The binder covers a helical stretch of a DUF2383 domain-containing protein from Chondromyces. Leucine, methionine, valine and isoleucine make this surface largely hydrophobic, with positively charged lysines and arginines alongside.

Target sequence: MAIMGNDKTVIDLLNELIELEYEAIEAYEAAVGRVEESRDRARIQGFLGEHLRQVRELCALVRQLGGEPASASDLKQMLKRGKVVIVGLFGDRPVLEAMKVNEAESERLHERIAARPGLPDAVRLVLRKHLATEHRHHDWIVDRLDAGAGLLRL

The starting design is a three-helix minibinder of 70 residues: SAEEEAKALLARYIEIADMGDAASSEEDEAEVKSALQDFLEDLQAFLDGDNSSVPPRILSALKELFNIHQ

The predicted pose of the binder on its target:
Amino acid sequence: MAIMGNDKTVIDLLNELIELEYEAIEAYEAAVGRVEESRDRARIQGFLGEHLRQVRELCALVRQLGGEPASASDLKQMLKRGKVVIVGLFGDRPVLEAMKVNEAESERLHERIAARPGLPDAVRLVLRKHLATEHRHHDWIVDRLDAGAGLLRL
Amino acid sequence: SAEEEAKALLARYIEIADMGDAASSEEDEAEVKSALQDFLEDLQAFLDGDNSSVPPRILSALKELFNIHQ
């Protein structure tokens, strides 16, 4: 298994995921602060914890490949956090809609990378585990929106 | 009015965030940083002024936006 080798292409792709995950984490932190329904807030806080774990796992993969993991300080990440603060003024529903978009973006990138020929099996396994988690997050959000969460006119 | 100014600041932030999402070059990022800096200066001036007529939850959101970018 070549997981310990210097594979710049795989390292670059994993760092793209890490940056996207930090964006999701900022959005989830803002969502925890803005969602008013307490059961939904608790579920979202759990999702935040799972994204934090995913970042740690991706960072570990980058280090095992001999790379340097991407860091969390990015203007785009903070702007996404602020956007959730504003949409939260219009109720819980727009916040849940924003989180659904973030999950779909993460799913697409994980899937695209996991499908690459020549990806080390250990990396592919981790990405598929993350995809299963992302599917659970997305399904909960969809079910919650369909059940009428935060039905307020904008 | 102060409430309309507050809402305009919120809308302006959304525009800046959308610029950030679309940014793909160093020039784009510089534009976003410049727009954000100008926004934060105007926001600071607004927060330092008389905003007592602004709904509390809107004012709270504006204060949080300022804190996010400190």
């Amino acid at each position: 298994m070549a997981i310990m080798g210097n594979d710049k292409t795989v390292i670059d792709l994993l760092n793209e995921l890490i940056e996207l995950e930090y964006e999701a984490i900022e959005a989830y932190e803002a969502a925890v602060g803005r969602v008013e329904e307490s059961r939904d807030r608790a579920r979202i806080q759990g999702f935040l914890g799972e994204h934090l774990r995913q970042v740690r796992e991706l960072c570990a993969l980058v280090r095992q490949l001999g790379g340097e993991p991407a860091s969390a300080s990015d203007l785009k990440q903070m702007l996404k956090r602020g956007k959730v603060v504003i949409v939260g003024l219009f109720g819980d529903r727009p916040v849940l809609e924003a989180m659904k978009v973030n999950e779909a973006e993460s799913e697409r990138l994980h899937e695209r990378i996991a499908a690459r020929p020549g990806l080390p099996d250990a990396v592919r396994l981790v990405l598929r585990k993350h995809l299963a988690t992302e599917h659970r997050h997305h399904d909960w959000i969809v079910d919650r929106l369909d059940a009428g969460a935060g039905l307020l006119r904008l | 009015s102060a409430e309309e100014e507050a809402k305009a600041l919120l809308a302006r932030y959304i525009e800046i965030a959308d610029m950030g999402d679309a940014a793909s070059s160093e020039e784009d990022e510089a534009e976003v940083k410049s727009a954000l800096q100008d926004f934060l200066e105007d926001l600071q001036a607004f927060l330092d002024g008389d905003n007592s007529s602004v709904p509390p939850r809107i004012l709270s959101a504006l204060k949080e936006l300022f804190n996010i970018h400190q």

All structures and outcomes here are computed rather than measured, with each change judged by how a model rates the predicted interface. Changes are always made to the binder's working design, the best so far. Three-letter residue names belong to the target unless marked as the binder's.

## Candidate 1

Aspartate 21, which forms a salt bridge with Lys83, changes to glutamate, and aspartate 38, with no steady target contact, to serine. The pair is predicted to be neutral, so the starting design stays. Glutamate keeps the bridge and serine finds no partner, which probably explains the tie.

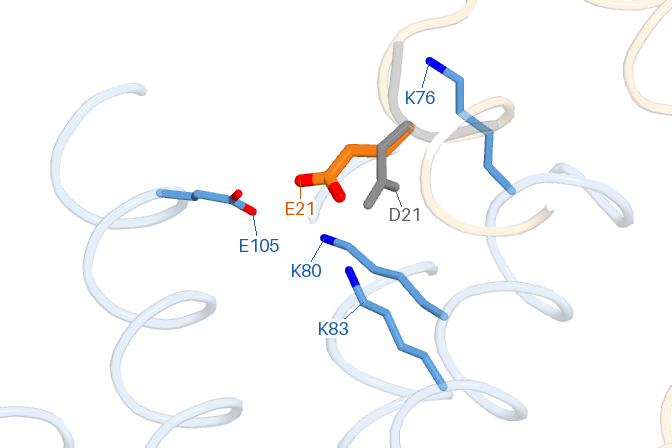
Aspartate 21 (gray) to glutamate (orange), with target residues including Lys83 and Glu105 in blue. In every panel, a dashed line is a polar contact in that particular model; the description keeps to bonds found in a majority of the models.

## Candidate 2

Tyrosine 13 changes to arginine and alanine 17 to leucine, both in the first helix. The tyrosine hydrogen-bonds to the Met78 backbone and lies against Leu79, Gly82 and Ile86, while the alanine touches Leu79 and Lys83.

This candidate underperforms in silico. Both new residues meet Val84, arginine bonds to the Leu79 backbone, and binder Asp18 loses its bridge to Lys83, suggesting that the helix is displaced.

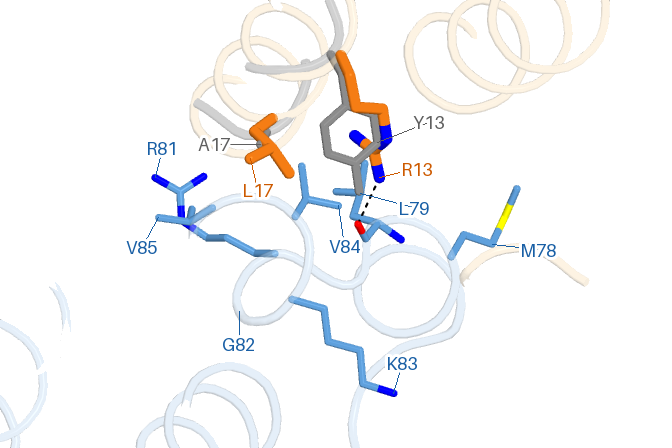
Tyrosine 13 to arginine and alanine 17 to leucine, with Leu79, Arg81 and Val84.

## Candidate 3

Isoleucine 14, resting on Lys83 and Ile86, changes to methionine, as does glycine 20, which grazes Lys76 and Leu79. The combination is predicted to be beneficial and becomes the working design. Position 14 keeps its partners, while position 20 now lies against Leu75, Lys76 and Leu79, plausibly covering surface that glycine leaves open.

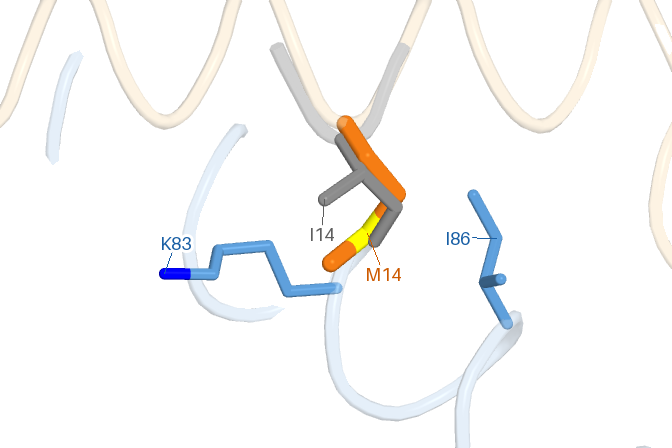
Isoleucine 14 to methionine, with Lys83 and Ile86.

## Candidate 4

Methionine 20, against Leu75, Lys76 and Leu79, changes to alanine, and alanine 61, touching Leu89 from the third helix, to valine. The result outperforms the working design in silico and replaces it. Valine reaches Val85 and Ile86 as well as Leu89, a hydrophobic gain that may outweigh the packing lost at position 20.

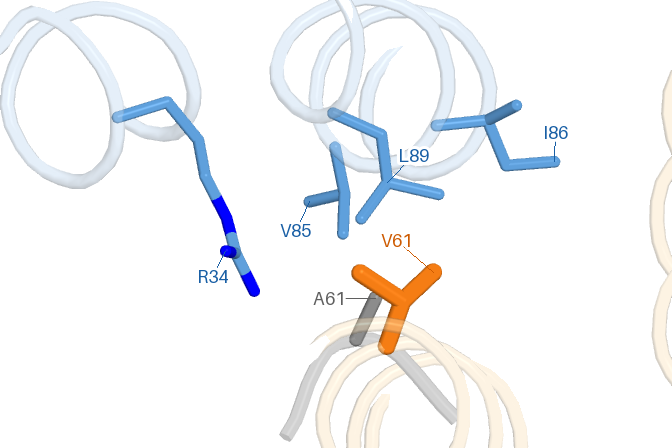
Alanine 61 to valine, with Val85, Ile86 and Leu89.

## Candidate 5

Alanine 20 returns to methionine, leucine 36 changes to phenylalanine, and arginine 57 to lysine. The leucine touches Leu75 from the second helix. The alanine only brushes Lys76 and Leu79, and the arginine skims the area around Leu89.

Together they are predicted to be beneficial, and all three carry forward. Methionine regains its contacts, phenylalanine spans Leu75 and Leu79, and lysine stays peripheral. Fuller burial of the two target leucines is a likely reason, though no single change can claim the credit.

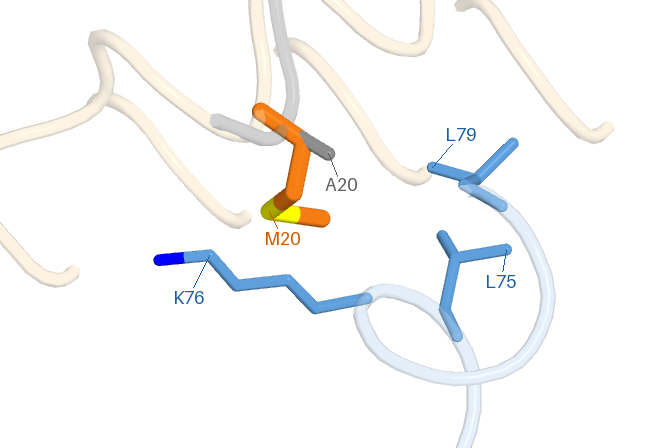
Alanine 20 to methionine, with Leu75, Lys76 and Leu79.

## Candidate 6

Phenylalanine 36, covering Leu75 and Leu79, reverts to leucine, and valine 61, among Val85, Ile86 and Leu89, changes to phenylalanine. The pair is predicted to be strongly deleterious and is dropped. Leucine hardly reaches the target, while the new ring leaves Ile86 and extends to Arg34 and Gly88, perhaps too large for valine's place.

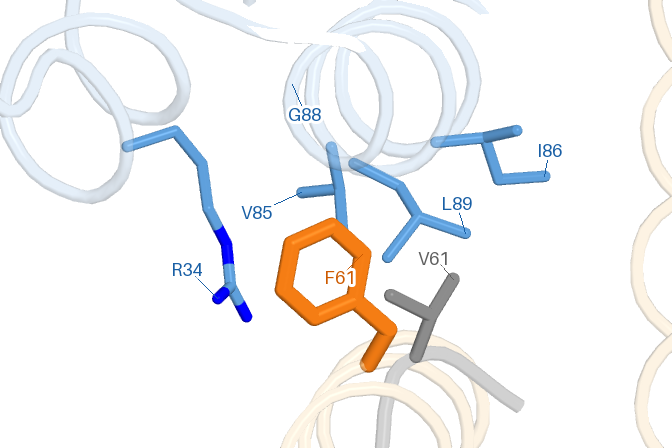
Valine 61 to phenylalanine, with Arg34, Val85, Ile86 and Leu89.

## Candidate 7

Serine 1, off the interface, changes to glycine, and aspartate 21, now bridging Lys80 and Lys83 near Glu23, to glutamate. The predicted effect is neutral, and neither is kept. Glutamate holds only the Lys80 bridge and approaches the like-charged Glu105, apparently at little cost.

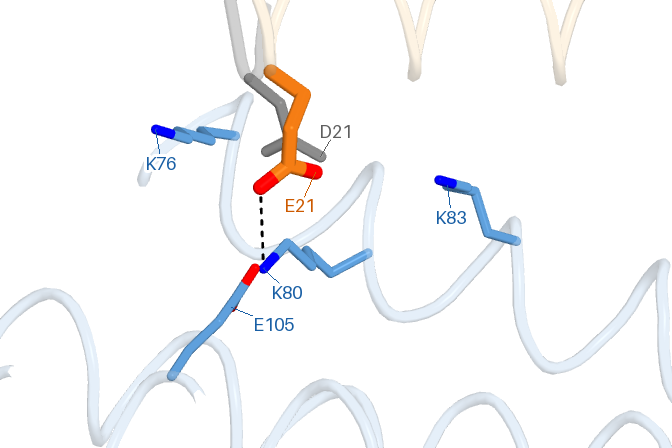
Aspartate 21 to glutamate, with Lys80, Lys83 and Glu105.

## Candidate 8

Leucine 10, on Ile86, changes to tyrosine, and methionine 14, on Lys83 and Ile86, to isoleucine. In silico this roughly matches the working design, which stays. Isoleucine keeps the same partners and tyrosine adds Leu89 and Phe90, so extra contacts alone do not guarantee a gain.

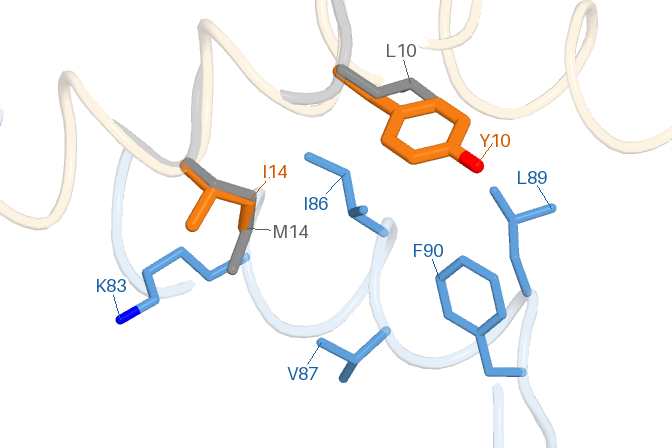
Leucine 10 to tyrosine and methionine 14 to isoleucine, with Ile86, Leu89 and Phe90.

## Candidate 9

Glutamate 64, which bridges to Arg34 and touches Val85, changes to proline, and isoleucine 68, against Met78 and Arg81, to leucine. The candidate underperforms by a wide margin in silico. Leucine keeps both partners, but proline loses the salt bridge and, lacking a backbone amide hydrogen, may also disturb the third helix.

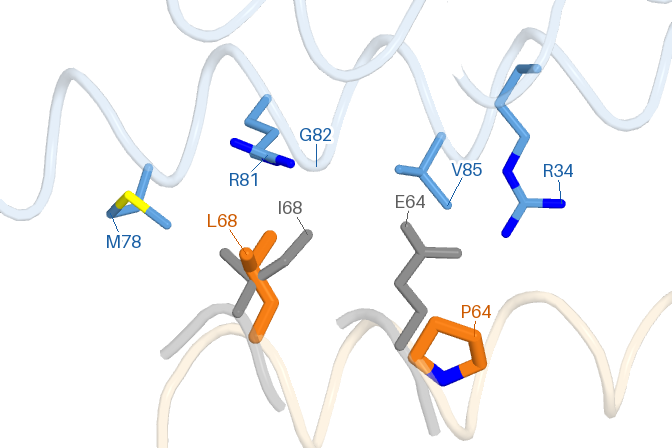
Glutamate 64 to proline and isoleucine 68 to leucine, with Arg34, Met78 and Arg81.

## Candidate 10

Tyrosine 13 changes to tryptophan, lysine 57 to isoleucine, and glutamate 64 to tryptophan. Beforehand, the tyrosine bonds to the Met78 backbone, the lysine grazes Leu89, and the glutamate pairs with Arg34.

The set is predicted to be strongly deleterious. Position 13 bonds to the Leu79 backbone instead, isoleucine settles on Leu89, and position 64 lies against Arg81 and Val85. The added packing seems a poor substitute for the original polar contacts.

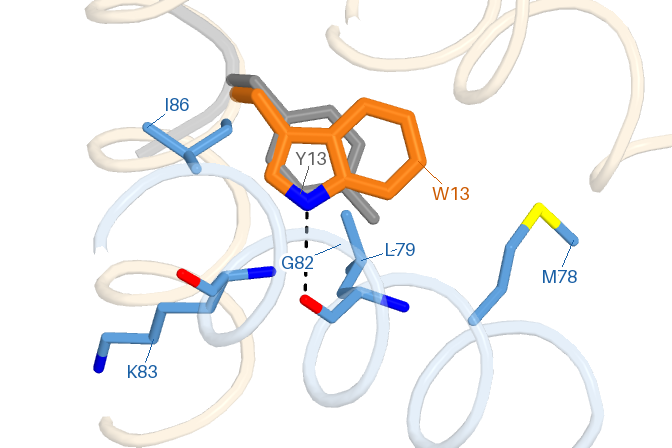
Tyrosine 13 to tryptophan, with Met78, Leu79, Gly82 and Ile86.

## Candidate 11

Valine 61, among Val85, Ile86 and Leu89, changes to methionine, and histidine 69, on Met78 and Leu79, to tyrosine. In silico, the pair falls far behind the working design. Methionine keeps valine's partners and tyrosine bonds to the backbone of Met78 and Leu79, while binder Asp21 loses Lys80. These contacts do not readily explain so large a drop.

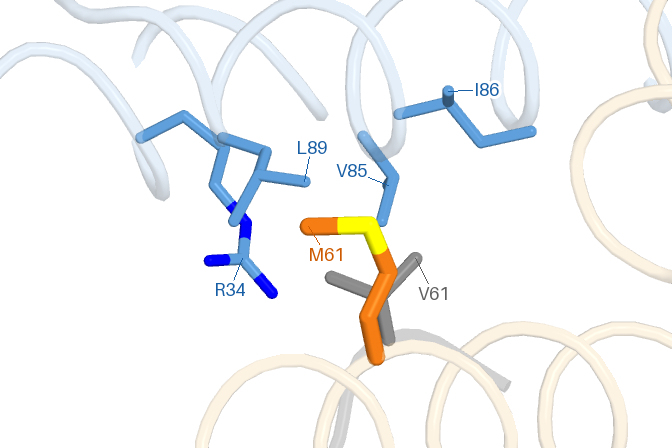
Valine 61 to methionine, with Val85, Ile86 and Leu89.

## Candidate 12

Alanine 17 changes to lysine, methionine 20 to leucine, and glutamate 64 to phenylalanine. The first two share Leu79 as a partner, and the glutamate bridges to Arg34.

The predicted effect is strongly deleterious. Lysine pairs with Glu23 but sits near the positive Lys80, leucine misses Leu79, and phenylalanine rests on Arg81 and Val85. Losing the Arg34 bridge and both bridges of binder Asp21 probably contributes.

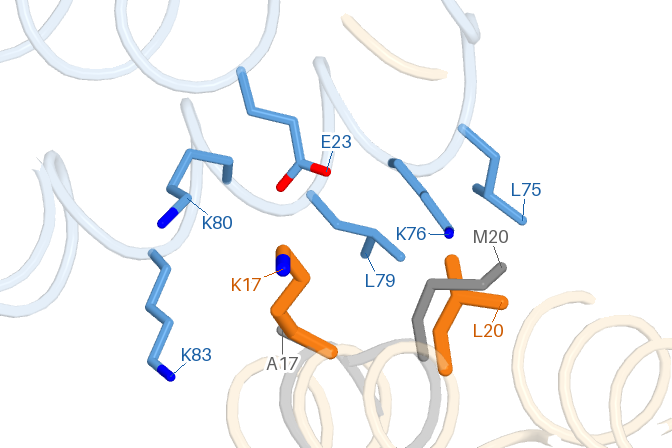
Alanine 17 to lysine and methionine 20 to leucine, with Glu23, Leu79 and Lys80.

## Candidate 13

Aspartate 21, paired with Lys80 and Lys83, changes to glutamine, and glutamate 64, paired with Arg34, to phenylalanine. This version underperforms in silico. Glutamine hydrogen-bonds to Glu105 and phenylalanine touches Val85, which seemingly cannot make up for the missing salt bridges.

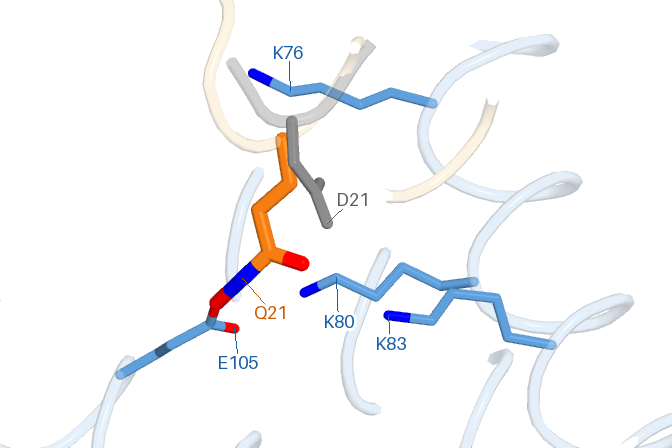
Aspartate 21 to glutamine, with Lys80, Lys83 and Glu105.

## Candidate 14

The same bridging residues, aspartate 21 and glutamate 64, both change to histidine. The result is predicted to be strongly deleterious. One histidine just brushes Lys80 and the other touches Val85. Being mostly uncharged, histidine is presumably a poor partner for the target's positive side chains.

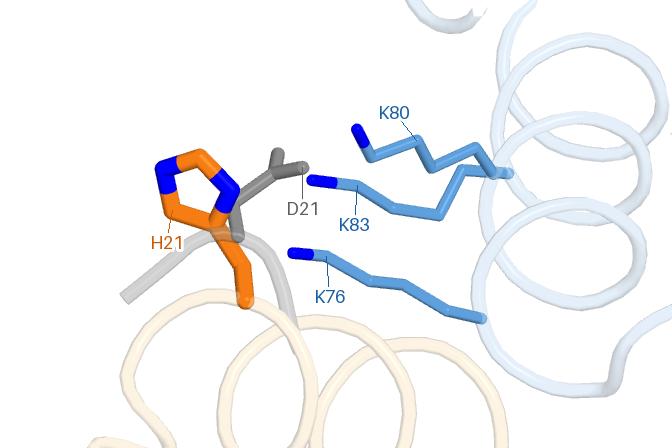
Aspartate 21 to histidine, with Lys76, Lys80 and Lys83.

## Candidate 15

Alanine 2 and serine 24, neither in steady contact with the target, change to lysine, and aspartate 21, bridging Lys80 and Lys83, to glutamate. The trio is predicted to be neutral and is not kept. The lysines find no partners and glutamate retains Lys80, again suggesting that either acid serves.

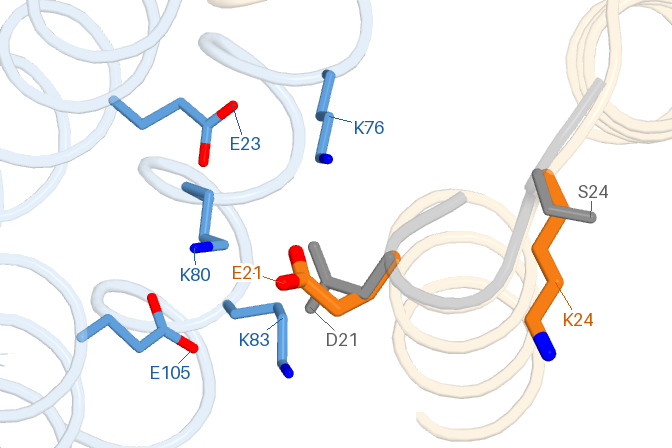
Aspartate 21 to glutamate and serine 24 to lysine, with Glu23, Lys80 and Glu105.

## Candidate 16

Glutamate 64, the partner of Arg34, and leucine 65, lying on Gly82 and Ile86, both change to arginine. This candidate underperforms heavily in silico. Position 64 loses steady contact, possibly repelled by Arg34. Position 65 finds Glu26 and Val85 but gives up the leucine's hydrophobic seat.

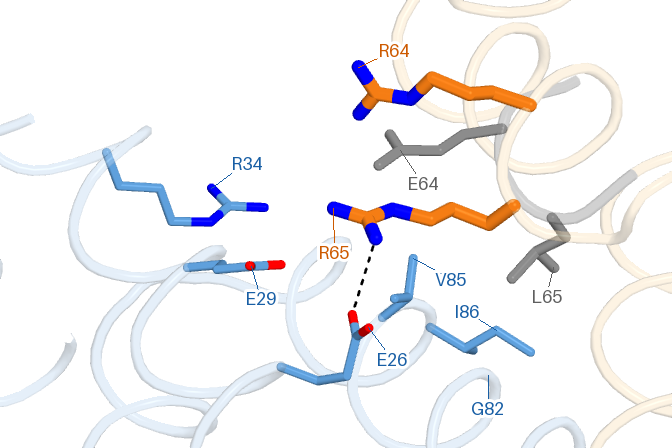
Glutamate 64 and leucine 65 to arginine, with Glu26, Arg34, Val85 and Ile86.

## Candidate 17

Lysine 33, skimming Leu75, changes to leucine, and histidine 69, on Met78 and Leu79, to phenylalanine. The pair is predicted to be deleterious. Leucine remains marginal and phenylalanine adds Leu75, but binder Ala17 loses Leu79 and binder Asp21 loses Lys80, hinting at a shifted first helix.

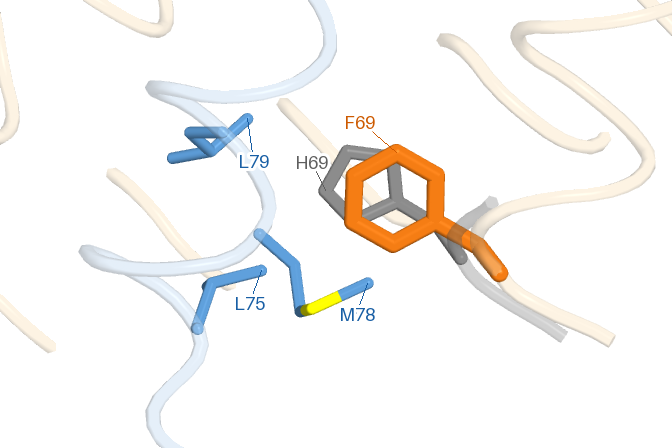
Histidine 69 to phenylalanine, with Leu75, Met78 and Leu79.

## Candidate 18

Valine 61 changes to alanine, isoleucine 68 to asparagine, and histidine 69 to tyrosine. The valine sits among Val85, Ile86 and Leu89, and the other two together cover Met78, Leu79 and Arg81.

The combination underperforms in silico. Alanine keeps only Leu89 and asparagine only Met78, a loss of packing that tyrosine's new bonds to the target backbone apparently do not offset.

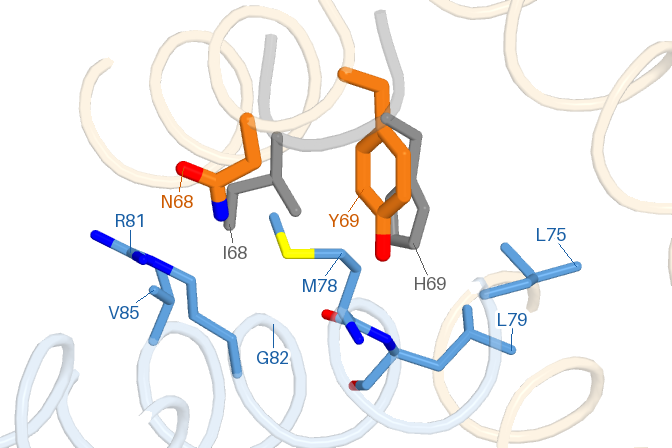
Isoleucine 68 to asparagine and histidine 69 to tyrosine, with Met78, Leu79 and Arg81.

## What the target wants

Candidate 5 is the best design overall, far outperforming the start in silico with a confidently predicted interface. It carries isoleucine 14 to methionine, glycine 20 to methionine, leucine 36 to phenylalanine, arginine 57 to lysine and alanine 61 to valine.

Final sequence: SAEEEAKALLARYMEIADMMDAASSEEDEAEVKSAFQDFLEDLQAFLDGDNSSVPPKILSVLKELFNIHQ

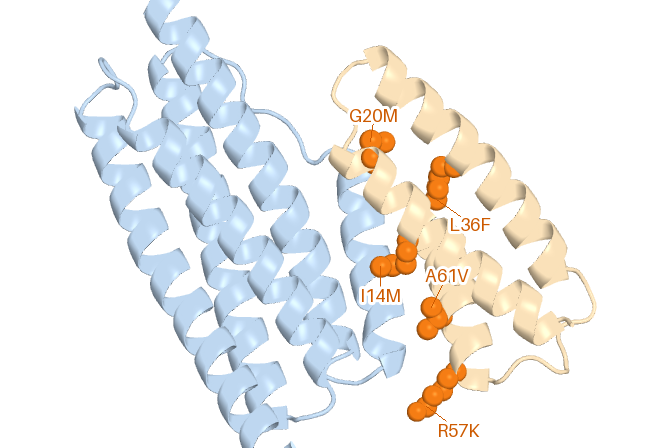
The final complex, with the target pale blue, the binder pale orange and side chains that differ from the start as orange spheres.

The predictions favor well-fitted hydrophobic cover from Leu75 to Leu89. The binder's Met20 and Phe36 cover Leu75 and Leu79, its Ile68 and His69 cover Met78, and its Val61 and Leu65 gather around Ile86. In the middle, the binder's Tyr13 supplies a ring and a hydrogen bond beside its small Ala17. Binder positions 10 and 14 appear to tolerate other sizeable, mostly hydrophobic side chains.

Around this core, the predictions favor acids on the binder: glutamate at 64 facing Arg34, and aspartate or glutamate at 21 facing the lysines, next to the bridge from binder Asp18 to Lys83. Every candidate that replaces binder Glu64 underperforms.

Since the changes come in groups, the warnings for single positions are inferences. The predictions favor binders that avoid removing the acids at 21 and 64, placing positive charge at 13, 17 or 65, going larger than valine at 61, or putting a bigger ring at 13 or 69.